The target was a bacterial DUF3179 domain-containing protein, or possibly one domain of it. Its site combined largely hydrophobic strand residues with loops bearing both greasy and polar side chains.

Target sequence: MSVATLAAMSSVPELLRRFQARCLPSPATEGRGSVFEQRGEIRLKPDSSWMPFWAEQWMAADRVAFCWHARVKMAPLVTGVVEDAFDGEHGRLDAKIWGVFPIAHGRGLEVDRGEAQRYLAEIPWNPAAISDNPDLHFGEGSDGPIRVFYRDAETYVDLRFDDEGDIVGVFSRSRTRDGERLPWEGVFGGYADMGGVRVPTHAEVSWHLPTGPFCYWRAALTRFAWRS

Starting binder, a helical minibinder of 80 residues: HETALELIARFPATLSVFFANDNRTEDEHKEMGDFALDFADALAKFAQAEDAGDKEGMKKYLSKAKRIADDFQQFVKENN

All structures and binding changes here were computational predictions, not measurements. Each candidate was made by swapping binder residues in the running best, initially the starting design, and was compared with it.

## Candidate 1: Phe39Tyr

When it came to Phe39Tyr, predicted binding got much worse. Phe39, in helix 2, had only grazed the target's Trp98, and the variant could not be placed reliably. The added hydroxyl may have been hard to accommodate.

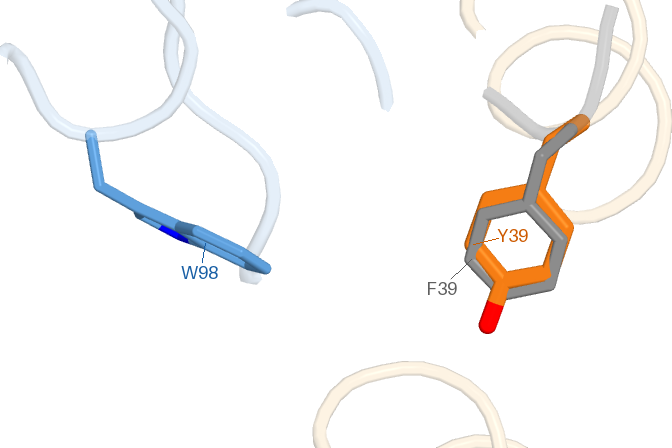
Phe39Tyr beside the target's Trp98, with the old side chain gray, the new one orange and target residues blue. Only one of the repeated predictions is pictured each time, with dashes for its possible hydrogen bonds; a bond that most other predictions lack is treated as absent in the text.

## Candidate 2: Lys45Leu

The binder took the swap Lys45Leu, and the computed outcome was a steep decline. This helix 2 lysine had hydrogen-bonded to the backbone of the target's Asp47. Leucine's side chain cannot do so, and no dependable binding arrangement emerged.

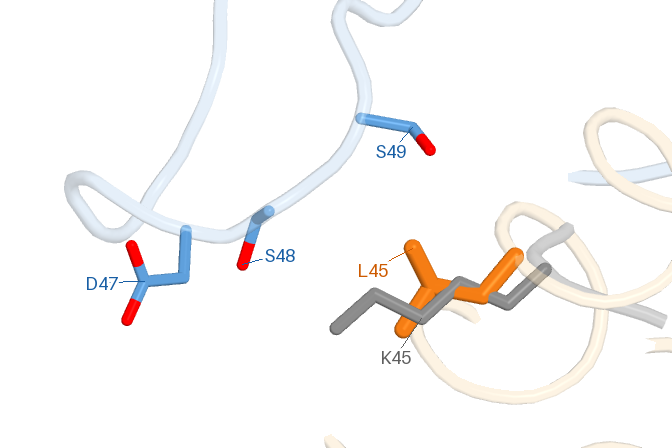
Lys45Leu near the target's Asp47, Ser48 and Ser49.

## Candidate 3: Pro12Tyr and Ala36Leu

The binder with Pro12Tyr and Ala36Leu was predicted to fall far below the running best. Pro12, in helix 1, had rested against the target's Trp98 and Phe101, and Ala36, in helix 2, against its Ile103. The placement became uncertain, and either larger side chain might have caused crowding.

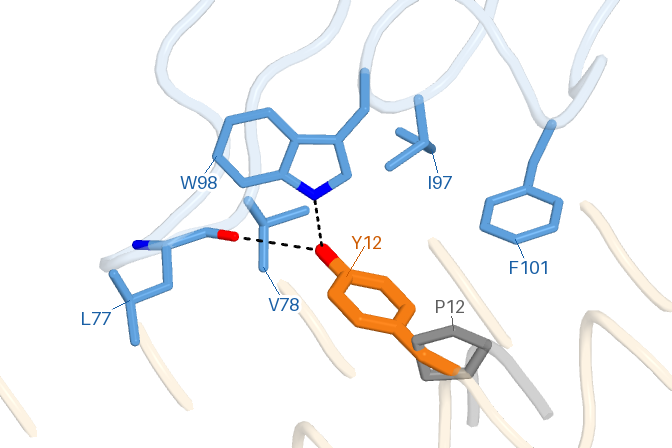
Pro12Tyr with target residues including Trp98 and Phe101.

## Candidate 4: Phe19Val

The Phe19Val variant, modelled with the target, seemed a much weaker binder. Phe19, in helix 1, had lain against the target's Phe101 and Pro102. Valine kept no steady contact, probably because it lacked the ring's reach and broad face.

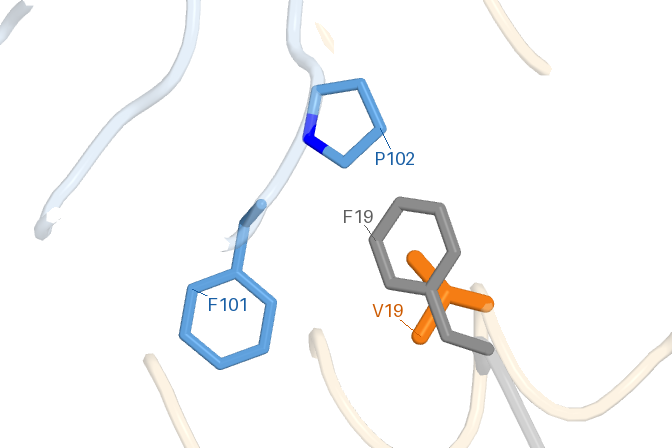
Phe19Val beside the target's Phe101 and Pro102.

## Candidate 5: Pro12Leu

With Pro12Leu, engagement with the target was expected to be impaired. Leucine still met the target's Trp98 and Phe101, while the binder's Ile8 gained contact with Trp98 and its Phe11 lost it. That exchange did not explain the decline.

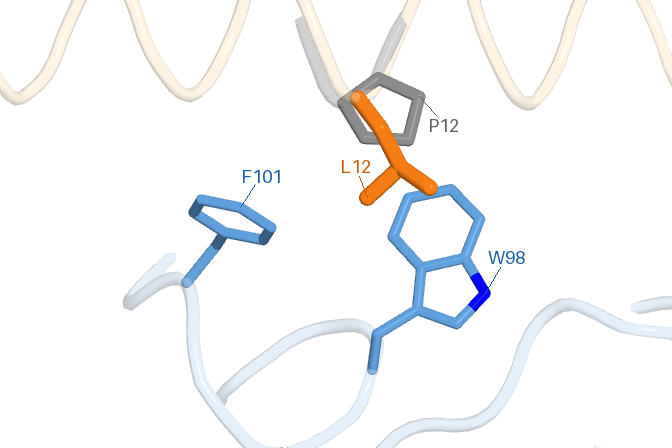
Pro12Leu with the target's Trp98 and Phe101.

## Candidate 6: Ala47Pro

As for Ala47Pro, computed binding worsened sharply. The helix 2 alanine had touched the target's Pro76, and the variant found no trustworthy fit. Proline lacks a backbone amide hydrogen and may have distorted the helix.

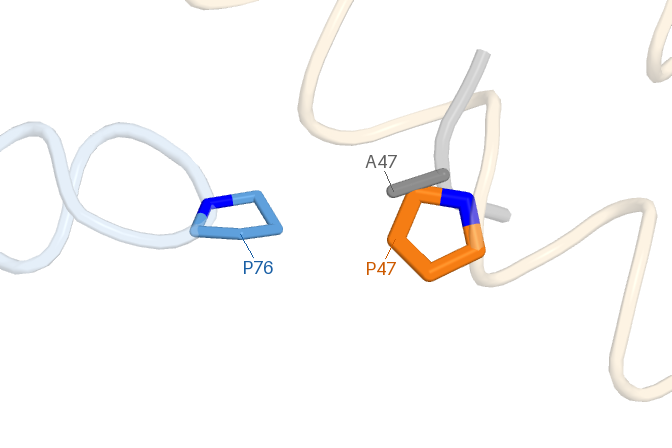
Ala47Pro beside the target's Pro76.

## Candidate 7: Asp41Ser

The swap Asp41Ser brought a large predicted decline. Asp41, in helix 2, had nestled against the target's Ser48 and hydrogen-bonded to the backbone of its Ser49. The variant's position was unresolved, perhaps because the shorter, uncharged serine could not hold that loop.

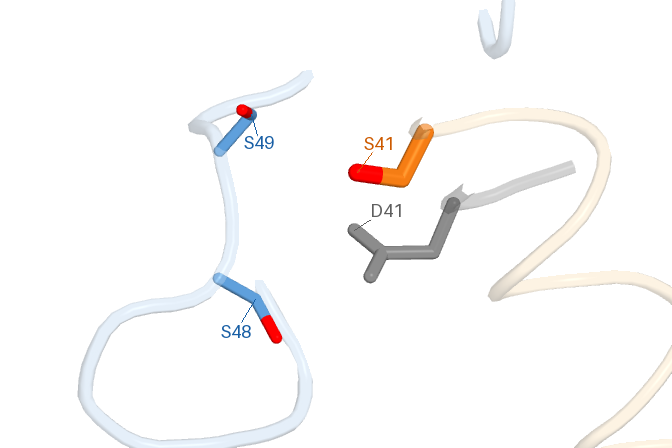
Asp41Ser near the target's Ser48 and Ser49.

## Candidate 8: Pro12Tyr and Phe19Val

The binder carrying Pro12Tyr and Phe19Val badly underperformed the running best in the prediction. Both original residues had touched the target's Phe101, and no reliable complex formed. Phe19Val had fared poorly alone, so tyrosine's own effect remained unknown.

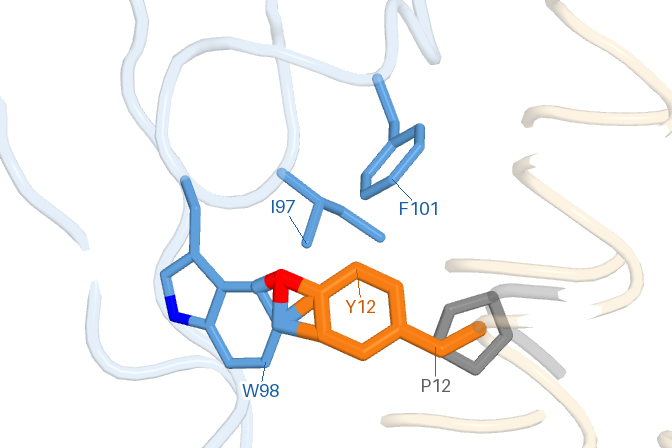
Pro12Tyr with the target's Ile97, Trp98 and Phe101.

## Candidate 9: Leu15Lys

Modelled in complex, the Leu15Lys variant appeared far weaker. Leu15, in helix 1, had pressed against the target's Trp98 and Phe101, whereas the variant could not be positioned with confidence. Burying a charge there was probably costly.

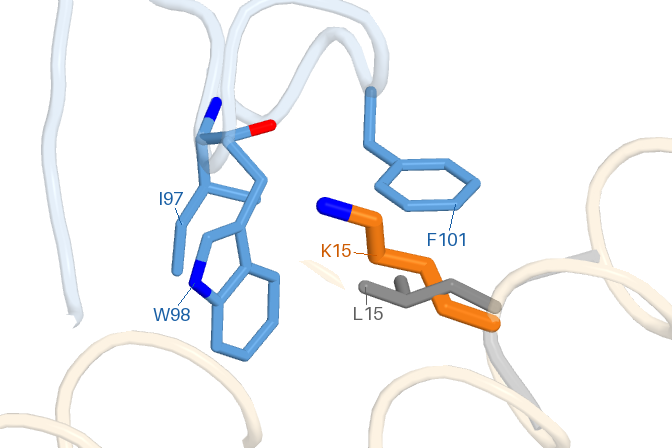
Leu15Lys, overlaid on the earlier design's pose, with the target's Ile97, Trp98 and Phe101.

## Candidate 10: Ala40Arg

Ala40Arg was predicted to impair engagement severely. Ala40, in helix 2, had sat against the target's Met74. No dependable fit survived, suggesting little room for a long, charged side chain.

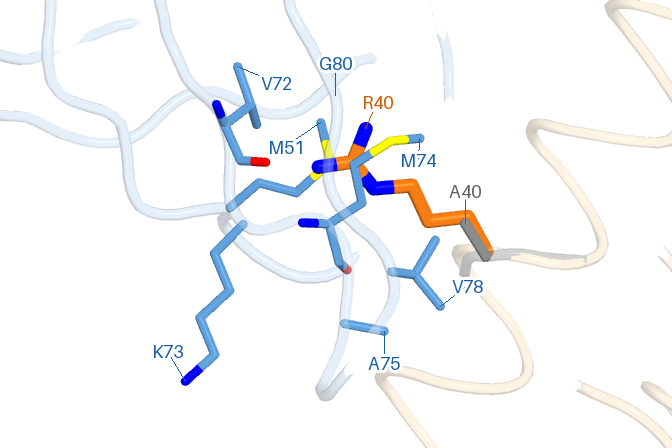
Ala40Arg, overlaid on the earlier design's pose, among target residues including Met74, Ala75 and Val78.

## Candidate 11: Ser16Thr

When it came to Ser16Thr, predicted binding got better. Both side chains at this helix 1 position only brushed the target's Phe101. Elsewhere, the binder's Ile8 reached the target's Val78, and its Ala36 lost the target's Ile103. The extra methyl may have shifted the helices subtly. This candidate became the running best.

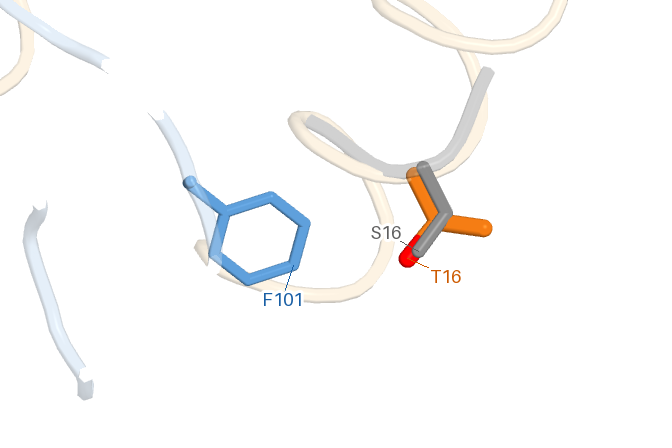
Ser16Thr beside the target's Phe101.

## Candidate 12: Phe19Arg

The binder received Phe19Arg, and the computed outcome was a large decline. The ring had covered the target's Phe101 and Pro102, but arginine left the placement uncertain. Taken with the valine result, this suggested a need for both size and hydrophobicity.

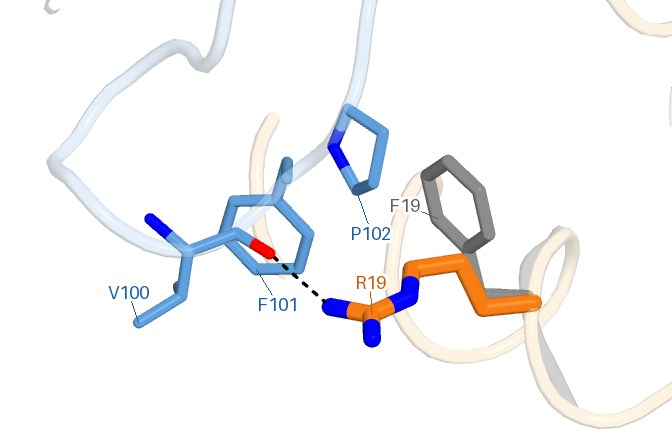
Phe19Arg near the target's Val100, Phe101 and Pro102.

## Candidate 13: Lys45Arg

The binder with Lys45Arg was predicted to trail the running best by far. Arginine kept the hydrogen bond to the target's Asp47 backbone, though the binder's Phe11 lost the target's Trp98. These contacts hardly explained so large a drop, but charge and hydrogen bonding alone were apparently insufficient.

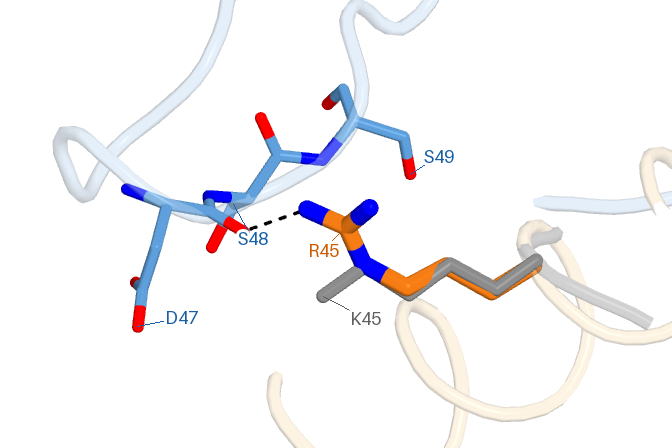
Lys45Arg with the target's Asp47, Ser48 and Ser49.

## Candidate 14: Leu37Phe and Glu78Asp

The Leu37Phe and Glu78Asp variant, modelled with the target, seemed a stronger binder. In helix 2, Phe37 kept leucine's contacts with the target's Leu44 and Ile103 and added Met74, while the binder's Ala36 regained Ile103. Binder position 78, in helix 3, had no steady target contact before or after. The larger ring plausibly filled a hydrophobic space, but neither swap was tested alone. Both were carried forward.

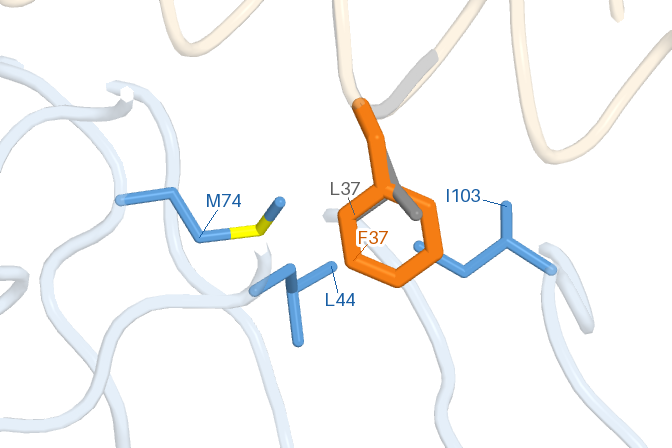
Leu37Phe with the target's Leu44, Met74 and Ile103.

## Candidate 15: Pro12Arg

With Pro12Arg, engagement was expected to be enhanced. Arginine kept proline's contacts with the target's Trp98 and Phe101, and the binder's Ile8 replaced its Phe11 against Trp98. Leucine had produced the same exchange with a decline, so the contacts did not explain the gain. Arginine's cationic group may have suited the aromatic rings, although the surrounding design had also changed since then. This became the running best.

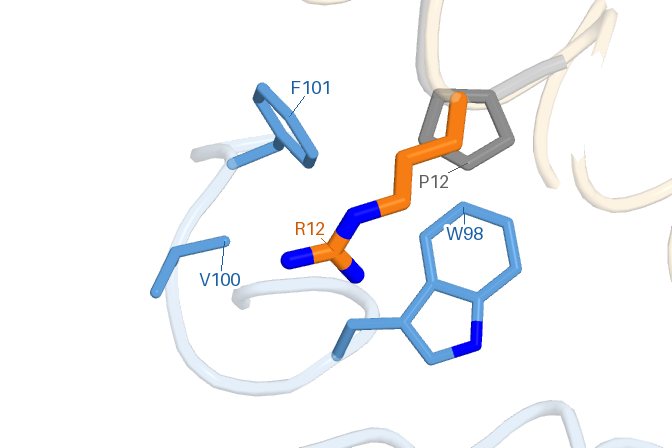
Pro12Arg near the target's Trp98, Val100 and Phe101.

## Candidate 16: Ala40Lys

As for Ala40Lys, computed binding got much worse. Where alanine had fitted against the target's Met74, lysine gave no reliable arrangement. As with arginine, length, charge or both were the likely obstacle.

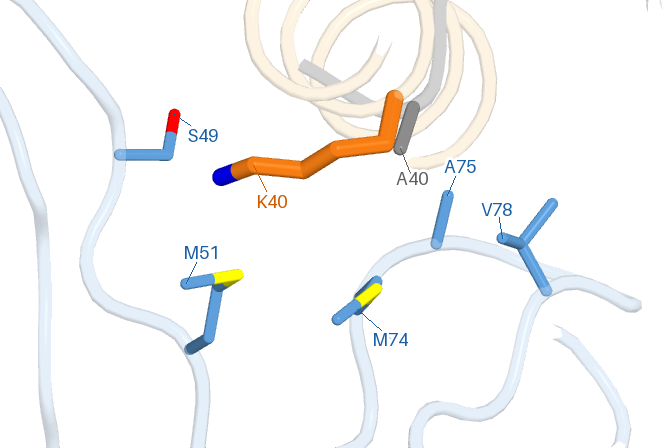
Ala40Lys among target residues including Met74, Ala75 and Val78.

## Candidate 17: Gly33Ser

The swap Gly33Ser left predicted binding about the same. The helix 2 glycine had skimmed the target's Ile103. Serine hydrogen-bonded to that residue's backbone, but the binder's Ala36 lost contact with it, perhaps cancelling the benefit. The swap was not kept.

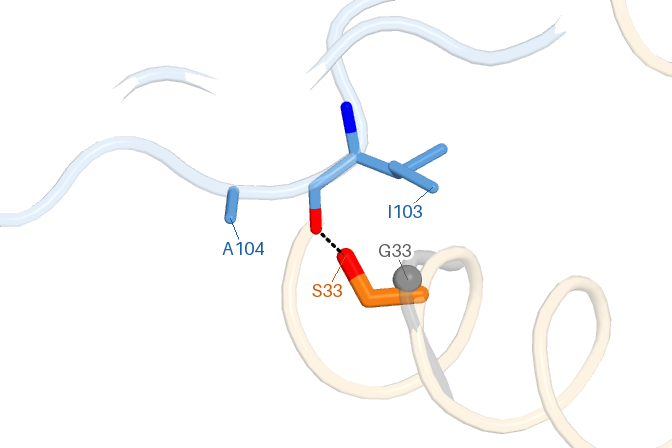
Gly33Ser beside the target's Ile103 and Ala104.

## The overall best

Candidate 15 was the overall best, carrying Pro12Arg, Ser16Thr, Leu37Phe and Glu78Asp. It was predicted to bind far better than the starting design, with a confidently modelled interface.

Final sequence: HETALELIARFRATLTVFFANDNRTEDEHKEMGDFAFDFADALAKFAQAEDAGDKEGMKKYLSKAKRIADDFQQFVKDNN

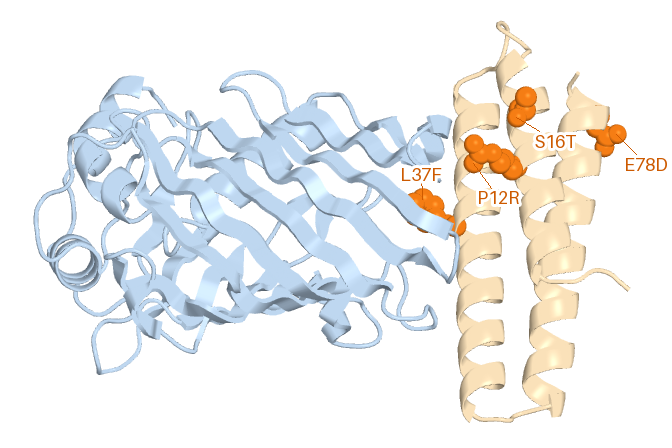
The final complex, with the target pale blue, the binder pale orange and side chains that differ from the start as orange spheres.

## What the target wanted

On binder helix 1, the predictions favored leucine at 15 and phenylalanine at 19, covering the target's Trp98, Phe101 and Pro102, with arginine at 12 and threonine at 16. The binder's Ile8 extended this surface to the target's Leu77 and Val78.

On helix 2, they favored alanine at 40 and 47, against the target's Met74 and Pro76, and phenylalanine at 37, though that was tested only with Glu78Asp. The binder's Asp41 and Lys45 were best retained for hydrogen bonds to the target's loop backbone. Its Asp38 salt bridge to the target's Lys45 and its Gln48 hydrogen bond to the target's Ser49 persisted but went untested.

The predictions argued against positive charge at binder positions 15, 19 and 40, shorter side chains at 19 and 41, leucine at 12 and proline at 47. Even the conservative swaps Phe39Tyr and Lys45Arg were strongly disfavored.